# Antibody Fv variants against a bacterial amidohydrolase family protein

Target, a bacterial amidohydrolase family protein (possibly a single domain): MGIAIPTIVKDKVSVADKQFEPFFAAMNELNATIYIHPTGCGAQSPLVNDYQLEWVIGAPLESTFITLQLIKNEIPQKYPNIKFHISHLGGALPFFMT

Starting Fv, with heavy (HC) and light (LC) chains each numbered sequentially: VH: EVQLVESGGGLVQPGGSLRLSCAASGFNLRFFDIHWVRQAPGKGLEWVAYILAIFEEIYYADSVKGRFTISADTSKNTAYLQMNSLRAEDTAVYYCARLVVFDDGVALYYWGQGTLVTVSS VL: DIQMTQSPSSLSASVGDRVTITCRASQSISNALAWYQQKPGKAPKLLIYSASSLLSGVPSRFSGSRSGTDFTLTISSLQPEDFATYYCQQNLIFPLTFGQGTKVEIK

Modelled complex:
Amino acid sequence: MGIAIPTIVKDKVSVADKQFEPFFAAMNELNATIYIHPTGCGAQSPLVNDYQLEWVIGAPLESTFITLQLIKNEIPQKYPNIKFHISHLGGALPFFMT
Amino acid sequence: EVQLVESGGGLVQPGGSLRLSCAASGFNLRFFDIHWVRQAPGKGLEWVAYILAIFEEIYYADSVKGRFTISADTSKNTAYLQMNSLRAEDTAVYYCARLVVFDDGVALYYWGQGTLVTVSS
Amino acid sequence: DIQMTQSPSSLSASVGDRVTITCRASQSISNALAWYQQKPGKAPKLLIYSASSLLSGVPSRFSGSRSGTDFTLTISSLQPEDFATYYCQQNLIFPLTFGQGTKVEIK
Repeated sequence: MGIAIPTIVKDKVSVADKQFEPFFAAMNELNATIYIHPTGCGAQSPLVNDYQLEWVIGAPLESTFITLQLIKNEIPQKYPNIKFHISHLGGALPFFMT
Repeated sequence: EVQLVESGGGLVQPGGSLRLSCAASGFNLRFFDIHWVRQAPGKGLEWVAYILAIFEEIYYADSVKGRFTISADTSKNTAYLQMNSLRAEDTAVYYCARLVVFDDGVALYYWGQGTLVTVSS
Repeated sequence: DIQMTQSPSSLSASVGDRVTITCRASQSISNALAWYQQKPGKAPKLLIYSASSLLSGVPSRFSGSRSGTDFTLTISSLQPEDFATYYCQQNLIFPLTFGQGTKVEIK
């Protein structure tokens, strides 16, 4: 069972934000795989976007940020049944779930 | 079992409006995506719109922006495509579809059987 | 937007032939490409995801490959049931975009 979600909604809100915990709770019950994809927002950085590097550099940065945000908000710890696949042009490692 | 059933297609005059429904079963629409994909007679597939209700994430193809609105009623487990200012080029079979995550990729895997919209004088 | 340029638009081949269909993405999409088969009057059917991963239940004569932004669907030995139209689709960034389609006709 799997679902694809963005890193960020409308350039404003991380999907790791507390308001989305009902989603993670539901996915935990389903033993779901969550595939997180970059949005092309360039991590909201002029250093990326002014040089049209949204998919070369921006996408890996988005993936890095969401990984750290999920860890910071303890989402994998609170919802240990979820398998995360965080997409980027260079690949992110799955979270280790024990 | 996951199922998607489109309804609401029909004949409509240019400039008119029509609302399509995509009734979902076997999954909770609040937490899963719905896409609309259309195919004009004898033509290829064109992605139209996407919603993921829990995140309020919505995207449209440029060809329909400002005229079409995708929405979801999670209490009815149904997605909608409100089509306004219809044009002859909107004539198509409209499919709803849902992505599935496979081992290390995603693709539209579940498809409805489609509903025909004909925009004609 | 990412354009998917699919070729050929149609082809005719005999049963047993090796058939190759190509798609080129207008920019890098990594492996975020799917291939669909569609028969007349039916919804599209997924064949391949992630450029080269064969969906369970799809015959092994179908395969996909990637070289940079060039993607290939191969049918190693065409069968009568493979008469259909084939589409590639990128699914890395919105808007999702399909190739124009390739109609495969059996001689």

All structures and effects on binding described here came from computation, not from experiment.

## LC S30Y

LC S30Y left predicted affinity about where it was. The serine in CDR-L1 had only grazed target L89, and the tyrosine grazed target W55 instead. The larger ring traded one marginal contact for another, and the starting design remained the parent sequence.

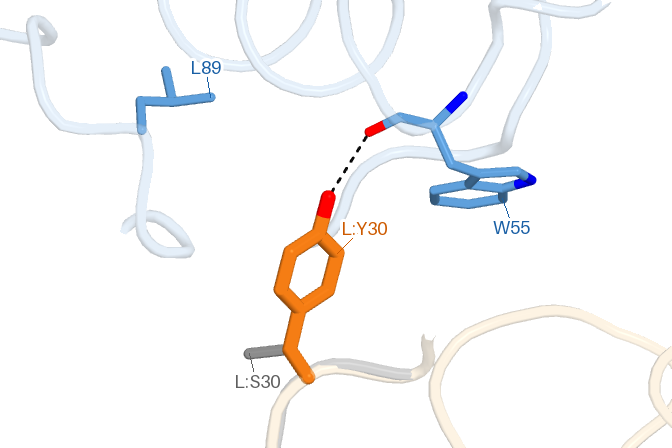
LC S30Y near target W55 and L89, with the old side chain in gray, the new one in orange and target residues in blue. Each close-up shows one of several predicted models, with close polar atoms joined by dashes; a bond that most other predictions lack is treated as absent in the text.

## HC Y50W

Predicted affinity fell sharply with HC Y50W. The tyrosine in CDR-H2 had made only slight contact with target A4, yet with tryptophan the complex could not be modelled with confidence. So small a contact did not explain the loss, though the bulkier indole may have crowded neighboring binder residues. The edit was dropped.

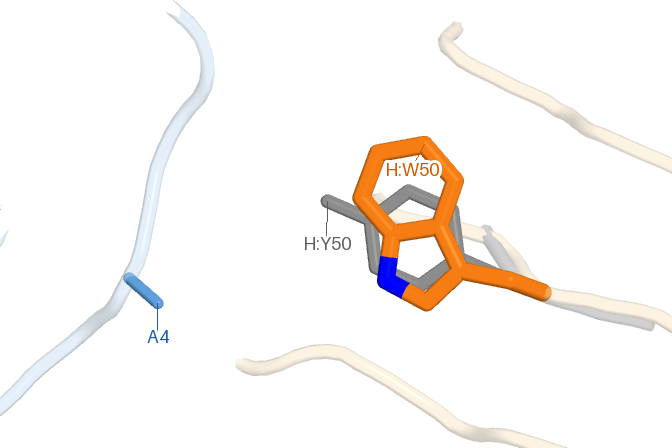
HC Y50W beside target A4.

## HC F31L + HC F55M + LC S30I

The combination HC F31L + HC F55M + LC S30I was expected to hurt binding badly, and no reliable binding arrangement emerged. In the parent sequence, HC F31 in CDR-H1 lay against target P22, F23, A26 and M27, while HC F55 in CDR-H2 met target I5, V9, V15, F20 and F23. LC S30 was peripheral.

Removing two rings from a largely hydrophobic surface was a plausible cause, but this variant could not separate the three edits. None was kept.

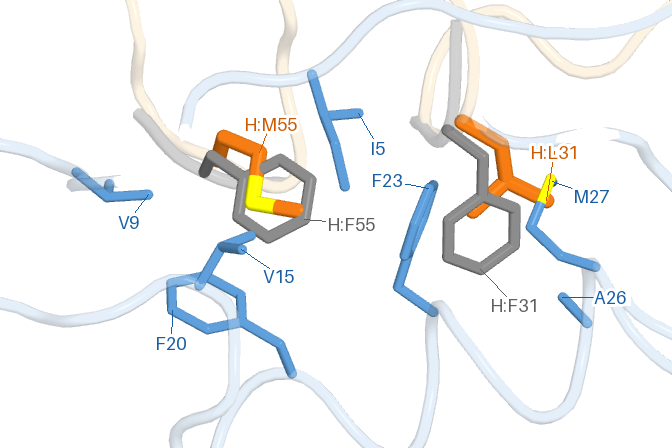
HC F55M and HC F31L with target I5, V9, V15, F20, F23, A26 and M27.

## HC L52F + HC F102M + LC L92N

With HC L52F + HC F102M + LC L92N, predicted affinity rose. HC L52 in CDR-H2 had contacted only target I5, whereas the phenylalanine reached I3, I5 and F23. HC position 102 in CDR-H3 had no lasting contact before or after, and LC position 92 in CDR-L3 gave up its contact with target L89.

The binder also repositioned. HC E57 left target P6, settled against V9 and formed a hydrogen bond to the backbone of K10. HC F31 lost target M27, and HC V106 lost target Y35. Fuller hydrophobic packing by HC F52 was a reasonable explanation for the gain, but no edit was tested alone. All three entered the parent sequence.

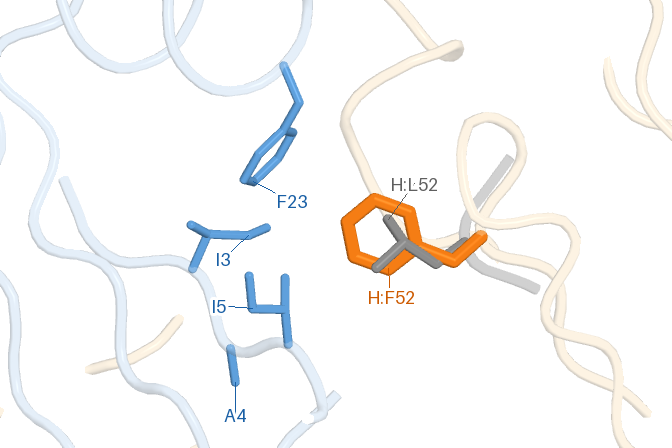
HC L52F with target I3, A4, I5 and F23.

## LC I93F

LC I93F made no appreciable difference to predicted affinity. This CDR-L3 isoleucine had rested on target W55 in the starting design, but had no persistent contact in the current parent sequence. Phenylalanine found none either, although the binder moved. The edit was not retained.

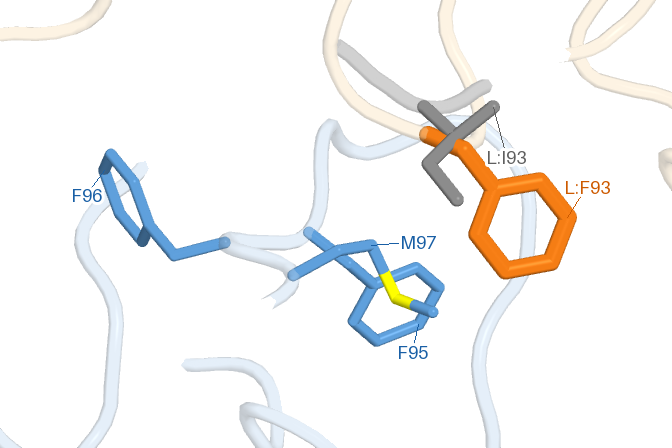
LC I93F with target F95, F96 and M97.

## HC F55M

On its own, HC F55M caused a steep fall in predicted affinity. The phenylalanine had drawn together five nonpolar target residues, I5, V9, V15, F20 and F23, and with methionine no dependable complex was obtained. Methionine is also hydrophobic, but its narrow, flexible chain probably could not replace a broad, rigid ring. This edit alone could have accounted for the earlier loss in the triple variant that contained it. HC F55 stayed.

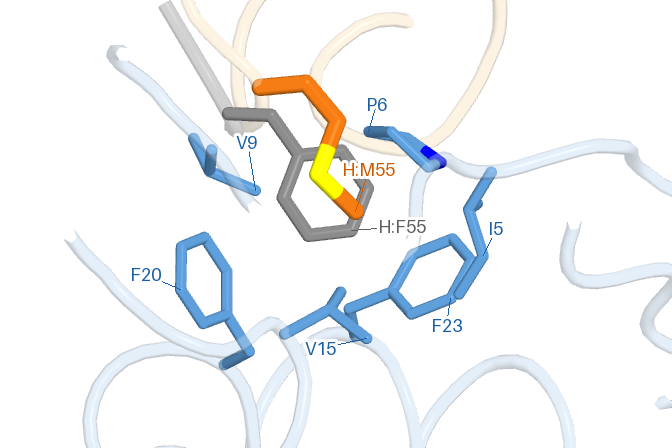
HC F55M among target I5, P6, V9, V15, F20 and F23.

## LC I93Q

Predicted affinity was essentially unchanged by LC I93Q. The binder shifted, but glutamine, like isoleucine, made no stable contact with the target. With aliphatic, aromatic and polar side chains all faring alike, the position appeared to contribute little in this arrangement. The parent sequence kept isoleucine.

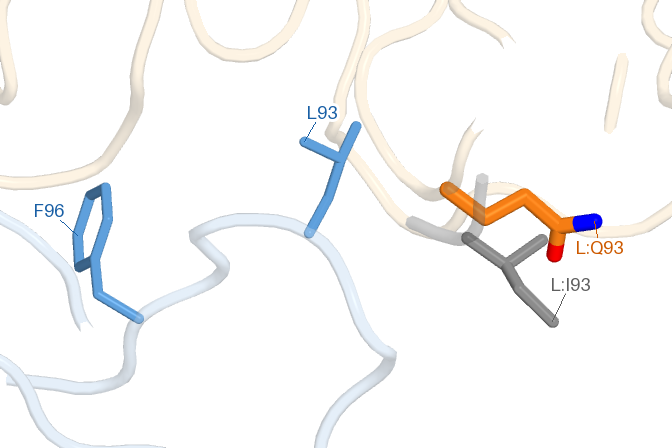
LC I93Q with target L93 and F96.

## HC Y50P + HC V101I + LC S50G

HC Y50P + HC V101I + LC S50G was expected to hurt severely, leaving the binder without a convincing placement. Of the three original residues, only HC V101 in CDR-H3 had consistently touched the target, at the strand residues G2, I3, A4 and Y35.

Isoleucine might have overfilled that site, proline might have distorted the start of CDR-H2, and glycine might have loosened CDR-L2. Their effects could not be told apart, and all three were discarded.

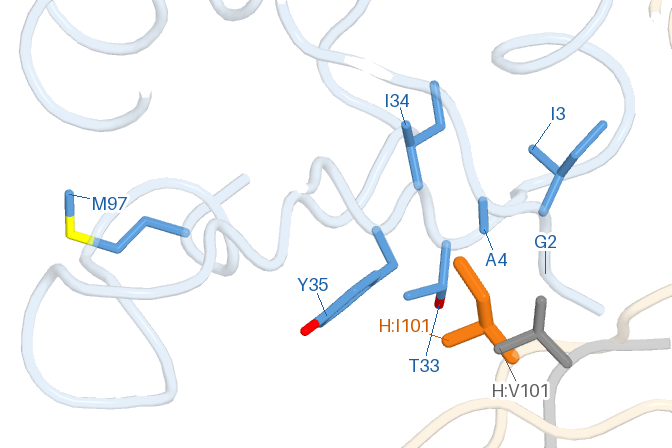
HC V101I with target G2, I3, A4, T33, I34, Y35 and M97.

## HC F31Y

HC F31Y lowered predicted affinity. The tyrosine met the same helical target residues as the phenylalanine, P22, F23 and A26, although the binder's position changed. The contacts therefore gave no clear cause. One possibility was that the added hydroxyl sat poorly against this nonpolar surface. Phenylalanine was retained.

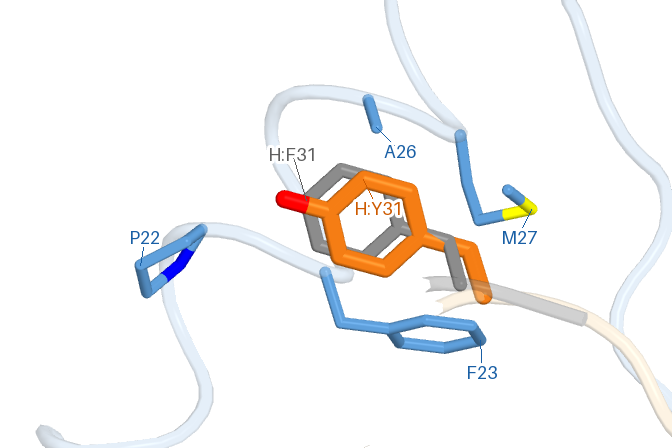
HC F31Y against target P22, F23, A26 and M27.

## HC V106L

HC V106L was expected to help. The valine in CDR-H3 had no regular target contact in the parent sequence, while the longer leucine reached target L93 and F95. As the binder adjusted, HC V101 gained a backbone-to-backbone hydrogen bond with target G2, and LC N91 came against target F95.

The extra carbon seemed to give enough reach to engage a second hydrophobic patch, though the repositioning may have mattered as well. This variant became the parent sequence.

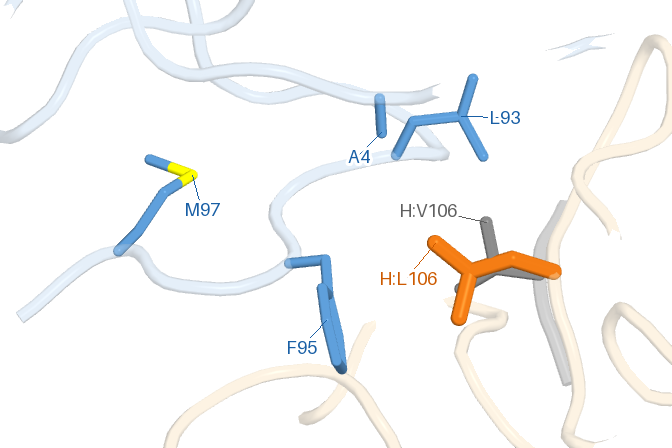
HC V106L with target A4, L93, F95 and M97.

## HC L106F

Predicted affinity fell with HC L106F. The phenylalanine contacted target A4 in place of L93 and F95, and LC N91 also lost target F95. A rigid ring apparently could not fit where the branched leucine had, so added hydrophobic bulk was not enough. Leucine stayed.

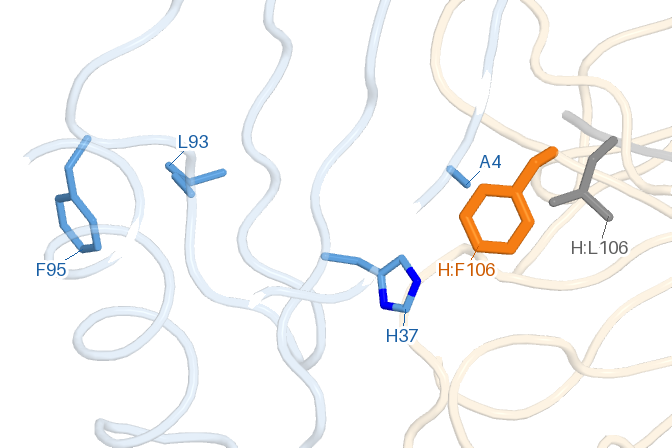
HC L106F with target A4, H37, L93 and F95.

## HC Y50V

A large fall in predicted affinity followed HC Y50V. In this parent sequence the tyrosine lay against target F96, and with valine no trustworthy complex was found. Losing that ring contact may have contributed, but the larger tryptophan had also fared badly when the tyrosine hardly met the target. Tyrosine's particular size and shape perhaps supported the surrounding binder loops. The edit was rejected.

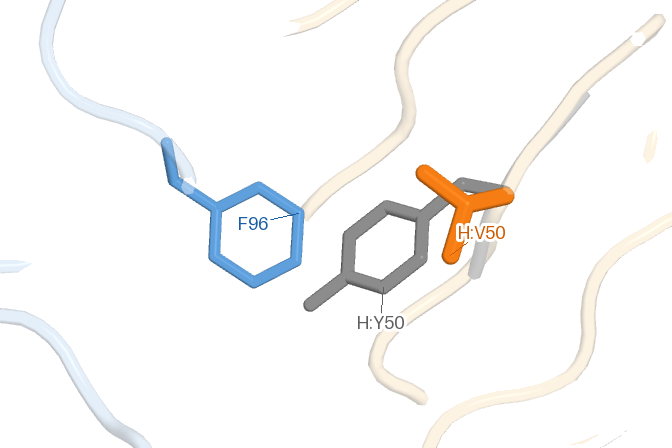
HC Y50V, laid onto the parent sequence's binding position, with target F96.

## LC S30L

LC S30L was expected neither to help nor to hurt. Leucine turned the serine's glancing contact with target G91 into closer packing, but glycine has no side chain and probably offered little surface to bury. As with tyrosine here, a larger residue brought no benefit, and serine was kept.

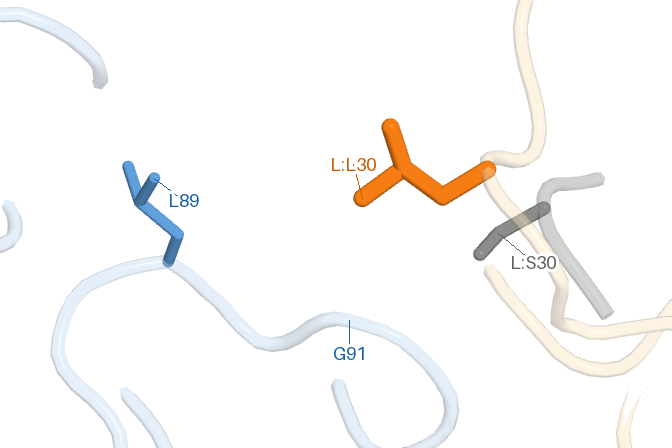
LC S30L near target L89 and G91.

## HC L106Y

HC L106Y was expected to hurt. The leucine's contacts with target L93 and F95 disappeared, and the tyrosine established no lasting ones of its own. The binder shifted, and LC N91 again parted from target F95. Both aromatic replacements had now fared worse than leucine, suggesting that the site suited a medium-sized aliphatic side chain. The parent sequence was unchanged.

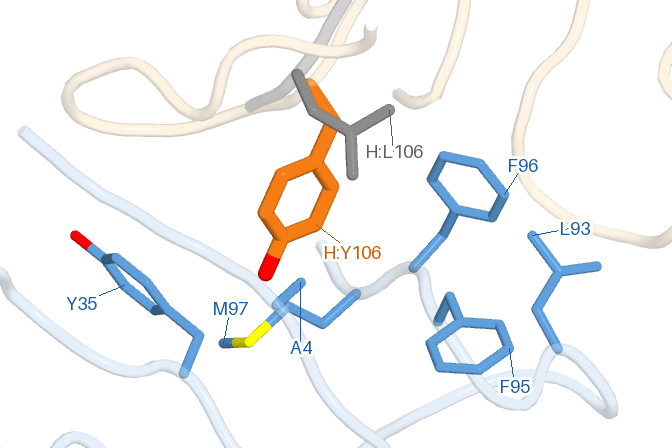
HC L106Y with target A4, Y35, L93, F95, F96 and M97.

## HC F31W

Predicted affinity dropped with HC F31W. Tryptophan kept the contacts with target P22, F23 and A26 and added M27. Elsewhere, however, HC L106 lost target L93 and F95, and LC N91 lost target F95. The local gain may have come at the expense of the wider fit. Since tyrosine had also lowered predicted affinity, this helical surface seemed to prefer the smaller, wholly nonpolar phenylalanine, which remained in place.

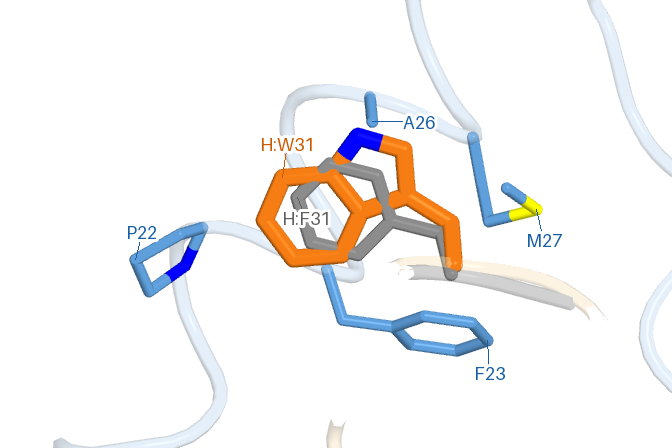
HC F31W against target P22, F23, A26 and M27.

## HC D104L

With HC D104L, predicted affinity held roughly level. The aspartate in CDR-H3 had brushed target A92 and L93, and the leucine brushed target Y35 instead. Neither was much engaged, which may be why removing the charge mattered little. HC L106 and LC N91 both lost target F95 without an evident net cost, so those contacts did not appear essential. The edit was not carried forward.

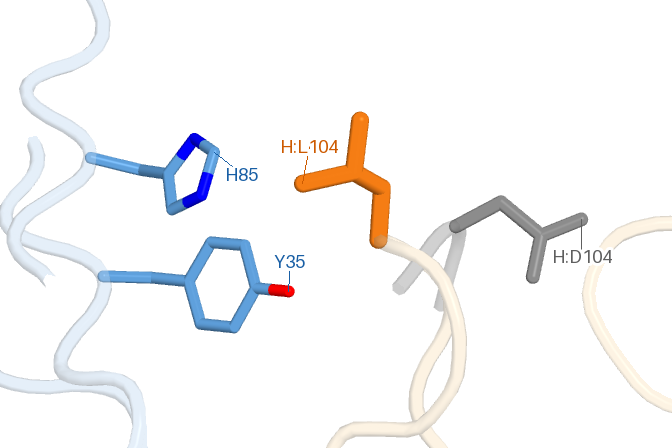
HC D104L with target Y35 and H85.

## HC M102Y

HC M102Y raised predicted affinity. The tyrosine, like the methionine, only skimmed target Y35, so its own contacts did not explain the gain. The binder moved, and neighboring HC D103 came to lie against target Y35 and formed a backbone hydrogen bond with it. Meanwhile HC L106 lost target L93 and F95, and LC N91 lost target F95.

The tyrosine may have acted indirectly, favoring a CDR-H3 shape that fitted the target strand better. The edit was adopted.

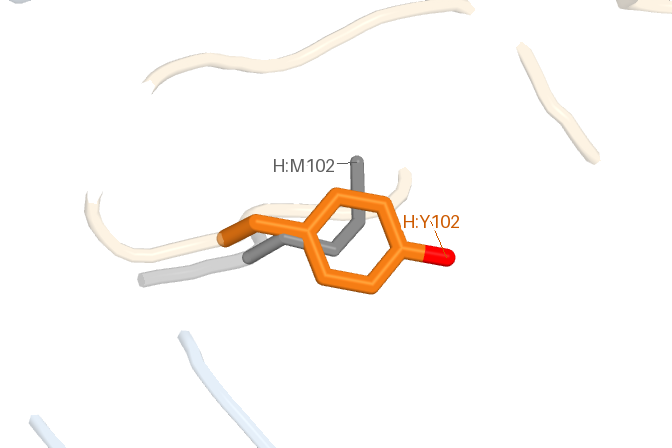
HC M102Y, with no target residue close enough to be drawn.

## The resulting design

The best design overall carried HC L52F + HC F102Y + HC V106L + LC L92N, with HC position 102 having passed through methionine. Its predicted affinity was far above that of the starting design, although the modelled interface was only moderately certain.

Final sequence: VH: EVQLVESGGGLVQPGGSLRLSCAASGFNLRFFDIHWVRQAPGKGLEWVAYIFAIFEEIYYADSVKGRFTISADTSKNTAYLQMNSLRAEDTAVYYCARLVVYDDGLALYYWGQGTLVTVSS VL: DIQMTQSPSSLSASVGDRVTITCRASQSISNALAWYQQKPGKAPKLLIYSASSLLSGVPSRFSGSRSGTDFTLTISSLQPEDFATYYCQQNNIFPLTFGQGTKVEIK

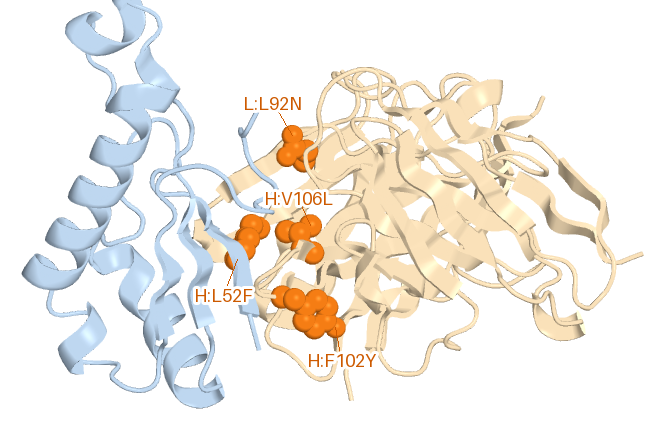
The whole final complex, with the target in pale blue, the binder in pale orange and side chains that differ from the start as orange spheres.

## What this target wants from a binder

The predictions favored a cluster of heavy-chain phenylalanines over the target's nonpolar helix and strand surface. HC F55 covered target I5, V9, V15, F20 and F23, and had the clearest evidence for needing its ring. HC F31 lay on target P22, F23 and A26, and HC F32 on I3, M27 and L30. HC F52 bridged target I3, I5 and F23, with HC I54 also on F23. HC F32 and I54 were never varied, and F52 was introduced only alongside other edits.

CDR-H3 held the target strands, with the small hydrophobic HC V101 against G2, I3, A4 and Y35, and HC D103 making a backbone hydrogen bond with Y35. Acidic residues served the neighboring target loop: HC E56 formed a salt bridge with K10, and HC E57 hydrogen-bonded to that residue's backbone.

The predictions also favored tyrosine at HC 50, tyrosine over methionine at HC 102, and leucine at HC 106, although none of these was a main contact in the final model. They argued against methionine at HC 55, tryptophan or valine at HC 50, tyrosine or tryptophan at HC 31, and phenylalanine or tyrosine at HC 106. The single edits tried at LC 30, LC 93 and HC 104 offered no predicted gain.